Substitutions in a minibinder directed against QueH

The target was the bacterial epoxyqueuosine reductase QueH: MIAPNVNYDILFGKLVAEIEKSSQKSEYVHKKLLLHACCAPCSTYCLTQVLPHFEVTLYYANDNITDRDEWQKRLDQLVKLVGIVNEGKFDVQPVAPLRLVVRDFAPERFFATAKGLEQAPEGGARCDKCFRLRLGDTAEYAEQHGFDYFGTTLTVSPYKNSKLLNAVGEELATGNALWLPADFKKRDGYNKSVQLSEKYGLYRQHYCGCAFSKQNIRLAQN

The starting design was a 64-residue minibinder: MTSEERLEEALERLAEAVARYVPDPEAFGDVTYEDEDGRELVLRPSSPEGIAFLERVRRRAARR

Co-folded model of the target and the binder:
């Protein structure tokens, strides 16, 4: 359910403020966040916002990236970024080493989800199902591995609906792992992510990674 | 190729990326690779097994 007029960046800020108050206690243990990541550039700004407050694990789960070479190229760049963070060279210092979980290359799961939606416009019904697939995997992993929160870097994109992403995440939070409300495009987040990507020499892609976005294919009903 | 062989090969490619981009792999932190069935392999760069694995990957990369 999408609530009208919710500012998810304000909700994120309130959550972080409460975490910072709690962190002043000597017995404090940092909350564990599983953060879905599609690529290194989109993760840069998001990481500046979460690394000082959470024990972060990035979750690379992107069945929508249907070309194995592109999938691998984006993963390699994410490894580069994790290295920069853990070697102390990033703009903020993590409260715990940044970890990485990689879900296997499985484009068949995306094609199954996209069946019957091949001709949907970019940002339409197919992309909605794509988000549900990726965030569903994230929610499931977070619950199975005892994370306190799960979230996504996808809201940094000016081309993605942050209200929809937050609504999906809240819907998927059916267990102990809570959805991390956020809108990382706020406070100029997209431009900051571009600047950080240039600073660290990270590959910036020009499409979401799916076969239908790359080829602009409009398939006839069969 | 079996799902186990695919998973091991994927972990090797991930380790190659670590060797290429991370000067001190022991600082990298744990990396988990998960297949579609939920099976996992974990590279622990600070463990003896992880160090040996990364050294083998680095040696192969140096011969190329």
């Amino acid at each position: 359910m999408i609530a009208p007029n919710v500012n998810y960046d304000i909700l994120f800020g309130k959550l972080v403020a409460e975490i910072e108050k709690s962190s002043q206690k000597s017995e404090y243990v940092h909350k564990k966040l599983l953060l879905h990541a599609c690529c290194a550039p989109c993760s840069t700004y998001c990481l500046t916002q979460v690394l000082p407050h959470f024990e972060v694990t990035l979750y690379y789960a992107n069945d929508n990236i249907t070309d194995r070479d592109e999938w691998q190229k984006r993963l390699d760049q994410l490894v580069k970024l994790v290295g920069i963070v853990n070697e102390g060279k990033f703009d903020v210092q993590p409260v715990a080493p940044l970890r990485l979980v990689v879900r296997d290359f499985a484009p068949e799961r995306f094609f199954a989800t996209a069946k019957g939606l091949e001709q949907a416009p970019e940002g339409g019904a197919r992309c909605d199902k794509c988000f549900r697939l990726r965030l569903g995997d994230t929610a499931e992993y977070a619950e199975q591995h005892g994370f306190d929160y799960f979230g996504t870097t996808l809201t940094v994109s000016p081309y993605k609906n942050s209200k929809l992403l937050n609504a999906v995440g809240e819907e998927l939070a059916t267990g102990n792992a809570l959805w991390l409300p956020a809108d990382f495009k706020k406070r100029d987040g997209y431009n900051k992510s571009v600047q950080l990507s240039e600073k660290y020499g990270l590959y910036r892609q020009h499409y979401c990674g799916c076969a239908f976005s790359k080829q602009n294919i409009r398939l006839a009903q069969n | 190729m079996t799902s186990e062989e695919r998973l091991e090969e994927a972990l090797e490619r991930l380790a190659e990326a670590v060797a290429r981009y991370v000067p001190d792999p022991e600082a990298f932190g744990d990396v988990t690779y998960e297949d579609e069935d939920g099976r996992e392999l974990v590279l622990r760069p600070s463990s003896p097994e992880g160090i040996a694995f990364l050294e083998r990957v680095r040696r192969r990369a140096a011969r190329r």

The site comprised a target helix running through Q72, D76, V79, V82 and N86, a neighboring strand from R99 to R103, and nearby Y141 and H145. The binder's first helix and following loop lay against the target helix, and its first strand paired with the target strand. All structures and outcomes described here were computed rather than measured. Substitutions always refer to the binder, and each mutant was made from, and compared with, the best design so far.

1. Y21E and P23K changed a helix tyrosine resting on target K80 and a loop proline grazing target E87. The predicted verdict was neutral for binding. E21 still lay against K80, while K23 made a backbone hydrogen bond to E87 but approached the like charge of target K89. Binder R20 gained a salt bridge to target D76. The starting design was retained.

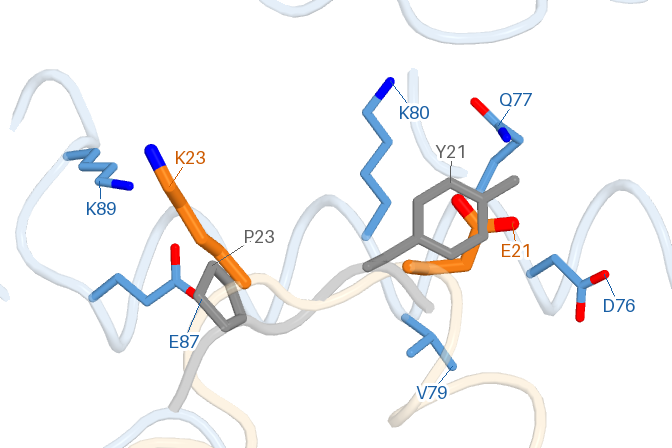
Y21E and P23K near target K80, E87 and K89, with old side chains gray, new ones orange and target residues blue. In every panel, a dashed line is a polar contact in that particular model; the discussion ignores those that don't recur across predictions.

2. T32I altered a strand residue paired with target L100 and V102, and E36Y removed a loop charge near target E108. They left the modelled hold on the target about as it was. I32 preserved the backbone pairing, as suits another β-branched residue. Y36 hydrogen-bonded to target D63 and R109, without evident benefit.

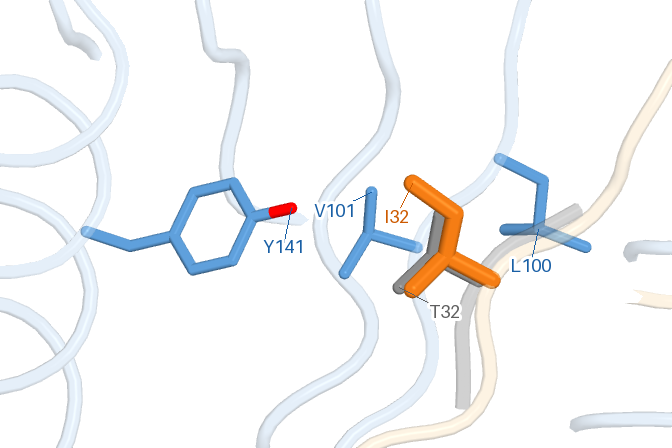
T32I beside target L100, V101 and Y141.

3. D35N changed a strand residue at the fringe of target R103 and D104, and E40R replaced a second-strand glutamate hydrogen-bonded to target Y141 and H145. Modelling suggested that the pair hindered recognition. N35 lay against D104 and R40 against H145, but both hydrogen bonds disappeared. Binder E34 also lost its contacts with target Y59 and Y141 and its salt bridge to R103, so a wider disturbance may have been responsible.

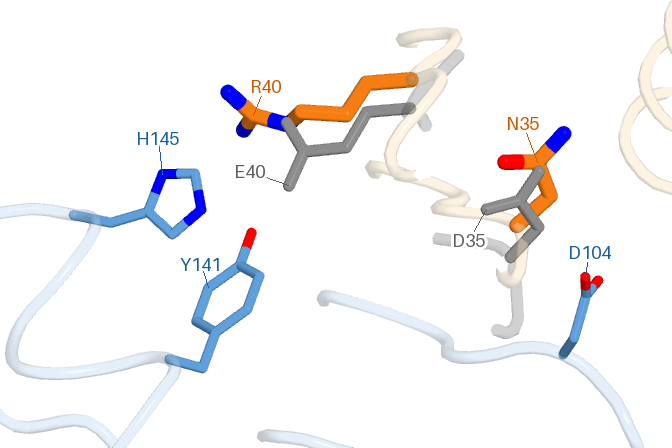
E40R and D35N with target D104, Y141 and H145.

4. F28Y added a hydroxyl to a loop residue lying on target V79, V82 and G83, while T32D replaced the strand threonine against target V101. In their presence, predicted binding appeared greatly diminished. The mutant could not be placed reliably. Aspartate favors strands poorly, and the hydroxyl would face a nonpolar patch, so either could have contributed.

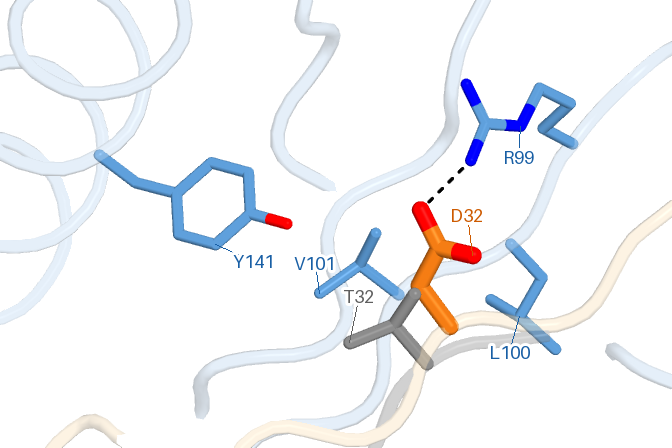
T32D with target R99, L100, V101 and Y141.

5. G29A and D30E changed loop residues that only brushed the target, at N86 and at R99 and L100, respectively. They were expected to leave binding essentially as it was. A29 touched target P97, and E30 lay along R99 with a backbone hydrogen bond to L100. Binder F28 lost its backbone bond to N86, perhaps offsetting these gains.

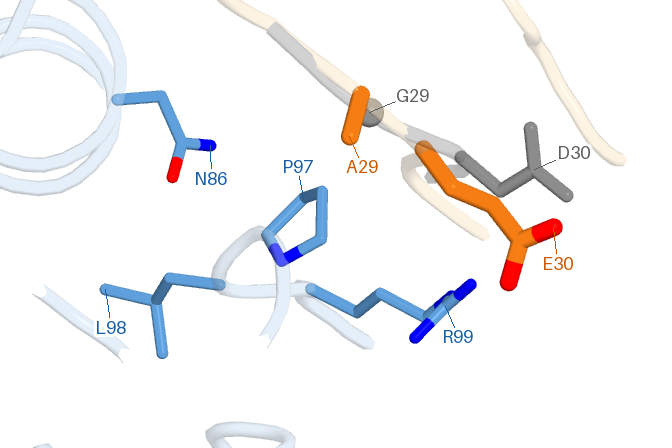
D30E and G29A near target N86, P97 and R99.

6. Y33E replaced a strand tyrosine contacting target W71, V102 and D104. E34L replaced its neighbor, which hydrogen-bonded to target Y59 and formed a salt bridge with R103. The computed effect was strongly destabilizing for binding. No dependable complex emerged. Exchanging an aromatic ring for a carboxylate beside D104 was a plausible cause, although the substitutions were not separated.

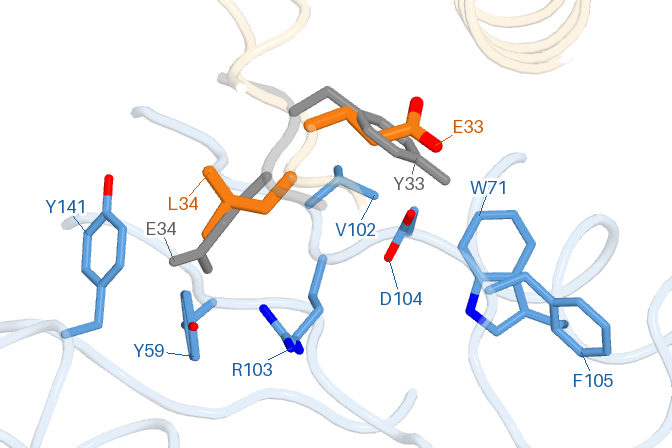
E34L and Y33E among target Y59, W71, V102, R103 and D104.

7. R13Y replaced a helix arginine hydrogen-bonded to target Q72 and near the like charge of R68, while A27V enlarged a loop residue skimming target N86. The predicted grip stayed much the same. Y13 scarcely reached Q72, V27 met target E87, and binder F28 lost its bond to N86. The arginine's hydrogen bond seemed dispensable.

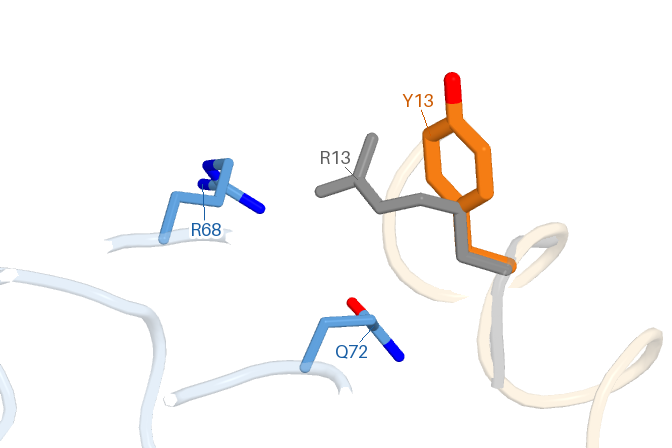
R13Y near target R68 and Q72.

8. P23R changed the loop proline near target E87, and Y33R replaced the tyrosine on target W71, V102 and D104. The model suggested severely hindered recognition. The binder's position became uncertain. Since lysine had been tolerated at position 23, loss of Y33 was the likelier cause, with neither charge apparently able to replace its ring.

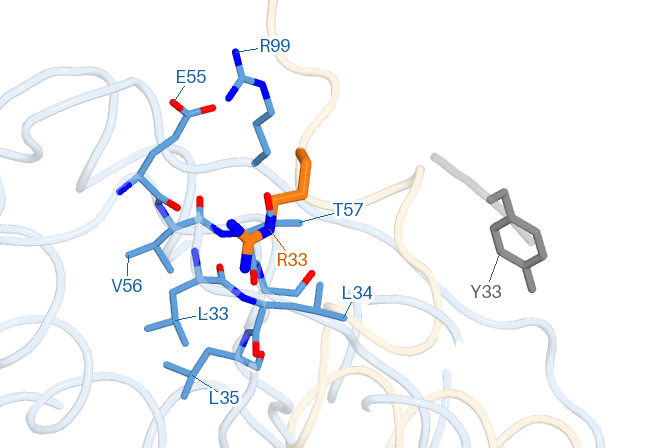
Y33R, with the mutant overlaid on the earlier design's pose, shown with target L33, L34, L35 and R99.

9. F28R put a charge in the loop over target V79, V82 and G83, and E40D shortened the side chain bonded to target Y141 and H145. With both present, modelled binding appeared largely unaffected. D40 kept both hydrogen bonds, whereas R28 made no lasting contact. The phenylalanine ring therefore may have contributed little overall.

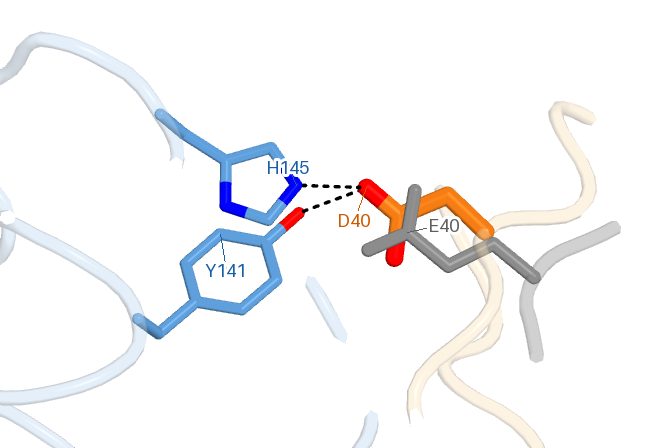
E40D beside target Y141 and H145.

10. L14Y enlarged a helix leucine touching target L75 and V102, and V18K replaced a helix valine just reaching target V79. They were expected to weaken binding sharply. No reliable arrangement was found. Added bulk and charge on this nonpolar face may have disrupted the interface or the binder's own fold.

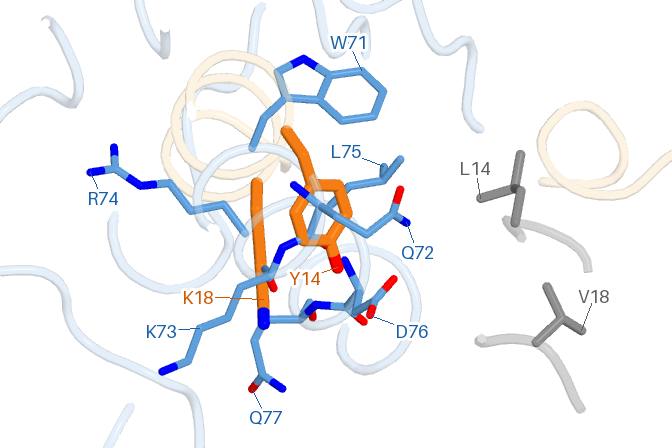
L14Y and V18K, with the mutant overlaid on the earlier design's pose, near target W71, Q72, L75 and D76.

11. D35K reversed a strand charge at the edge of target R103 and D104, while E40T replaced the partner of target Y141 and H145. The prediction was roughly neutral for binding. K35 only grazed D104, and T40 had no persistent contact. Losing the hydrogen bonds at position 40 thus seemed insufficient to explain mutant 3.

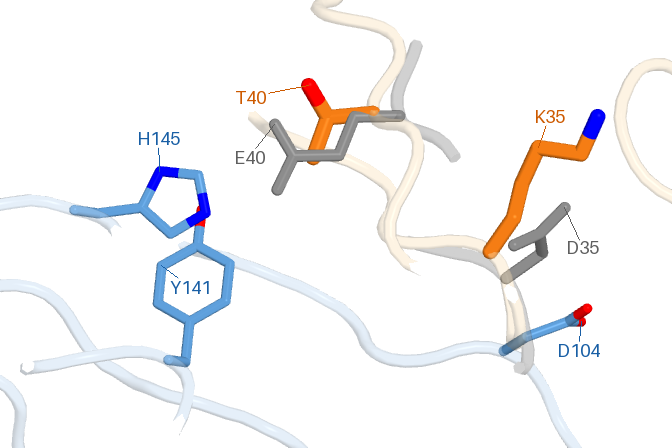
E40T and D35K with target D104, Y141 and H145.

12. L14K and Y21Q changed helix residues resting on target L75 and V102 and on target K80, respectively. They left the computed hold far looser. The mutant had no well-defined position on the target. Position 21 had accepted glutamate, so a charge in place of the nonpolar L14 was the more probable cause.

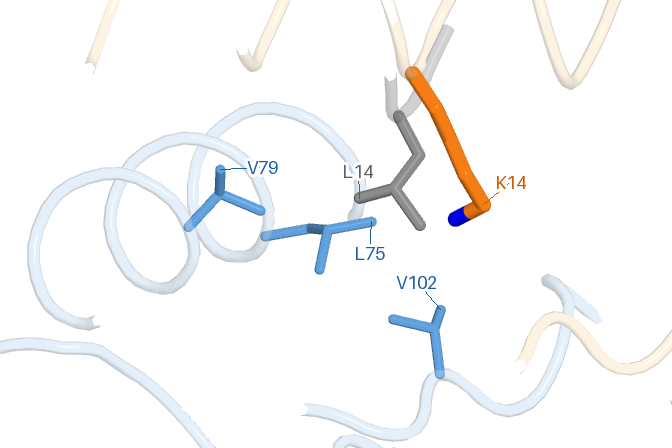
L14K with target L75, V79 and V102.

13. F28M replaced the loop ring on target V79, V82 and G83, and E34I replaced the strand glutamate engaging target Y59, R103 and Y141. Modelling suggested enhanced recognition, and this became the best design so far. M28 contacted only V82. I34 gave up the polar side-chain bonds but kept its backbone pairing and nestled against target V101, R103 and Y141. A strand-favoring, nonpolar residue may have suited that surface, though M28 could share the credit.

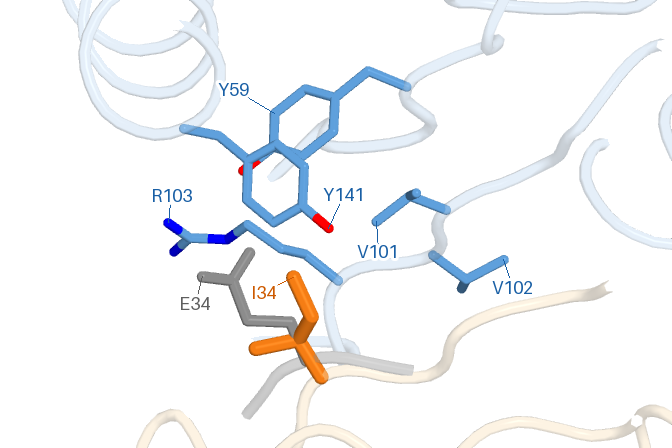
E34I among target Y59, V101, R103 and Y141.

14. On this background, R20H changed a helix residue without lasting target contact, and V22L enlarged a loop residue on target G83. In their presence, predicted binding appeared diminished. H20 remained unengaged and L22 stayed on G83. Binder D24 lost its backbone bond to target E87, but Y21 and A27 gained hydrogen bonds, so the contacts offered no clear explanation.

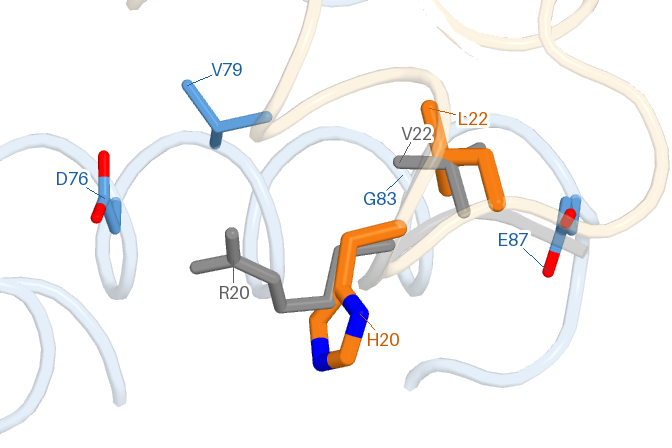
V22L and R20H near target D76, V79, G83 and E87.

15. M28L changed the loop methionine on target V82, and D30E lengthened the aspartate skirting target R99 and L100. They were expected to improve binding greatly, and both were carried forward. L28 stayed on V82 and restored the backbone bond to target N86. E30 lay along R99 and bonded to the L100 backbone, while binder Y21 gained a hydrogen bond to target Q77. Mutant 5, also carrying D30E, had been neutral and lacked the N86 bond, suggesting an advantage in securing the loop at both points.

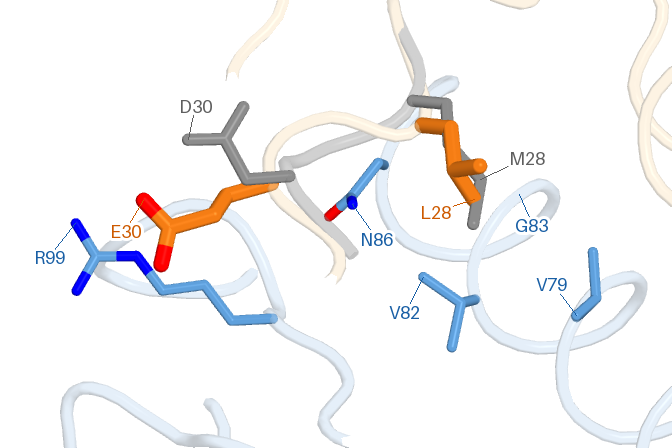
M28L and D30E with target V82, N86 and R99.

16. V18I enlarged the helix valine near target V79, and L28F returned phenylalanine to the loop position on target V82 and N86. The predicted verdict was strongly destabilizing for binding. I18 still barely reached V79. F28 kept the N86 bond and again covered target V79 and G83, but binder Y21 lost its bond to Q77. The two larger side chains may have crowded the region around V79.

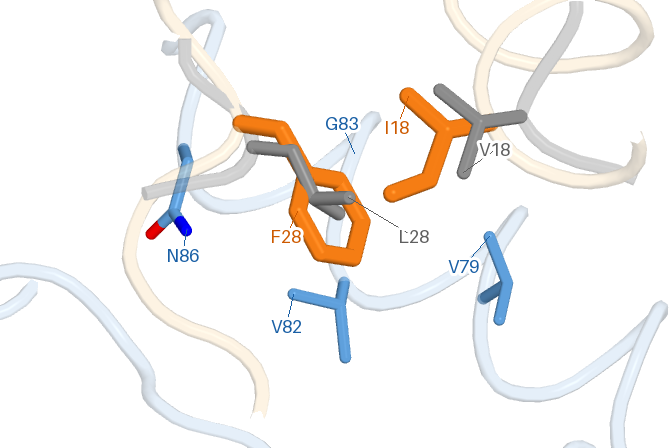
L28F and V18I near target V79, V82, G83 and N86.

Mutant 15 was the best design overall. It differed from the start by F28L, D30E and E34I, and had a confidently modelled interface and far better predicted binding.

Its sequence was: MTSEERLEEALERLAEAVARYVPDPEALGEVTYIDEDGRELVLRPSSPEGIAFLERVRRRAARR

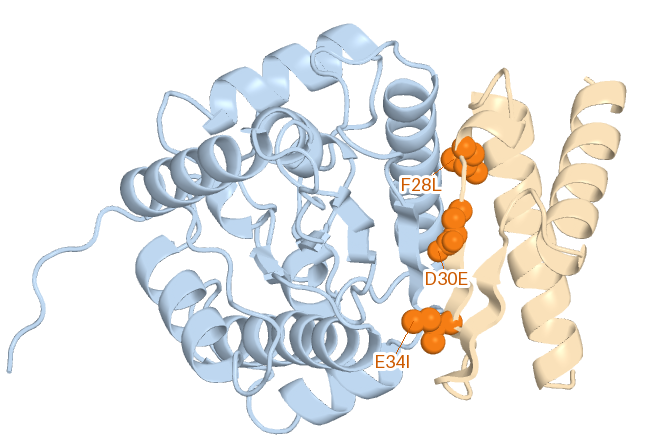
The final complex, with the target pale blue, the binder pale orange and side chains differing from the start as orange spheres.

For this target, the predictions favored backbone pairing of binder positions 30, 32 and 34 with target L100, V102 and D104. The preferred side chains were glutamate at 30 along target R99, threonine or isoleucine at 32, tyrosine at 33 over target V102 and D104, and isoleucine at 34 against target V101, R103 and Y141. Facing the target helix, they favored leucine at 28 on V82, with its backbone bonded to N86, and retention of binder L14 and V18. Binder positions 13, 21, 36 and 40 were more permissive. Because substitutions came in pairs, individual effects remained inferences, but the predictions argued against charge at 33, aspartate at 32, added bulk or charge at 14 and 18, and an aromatic ring at 28.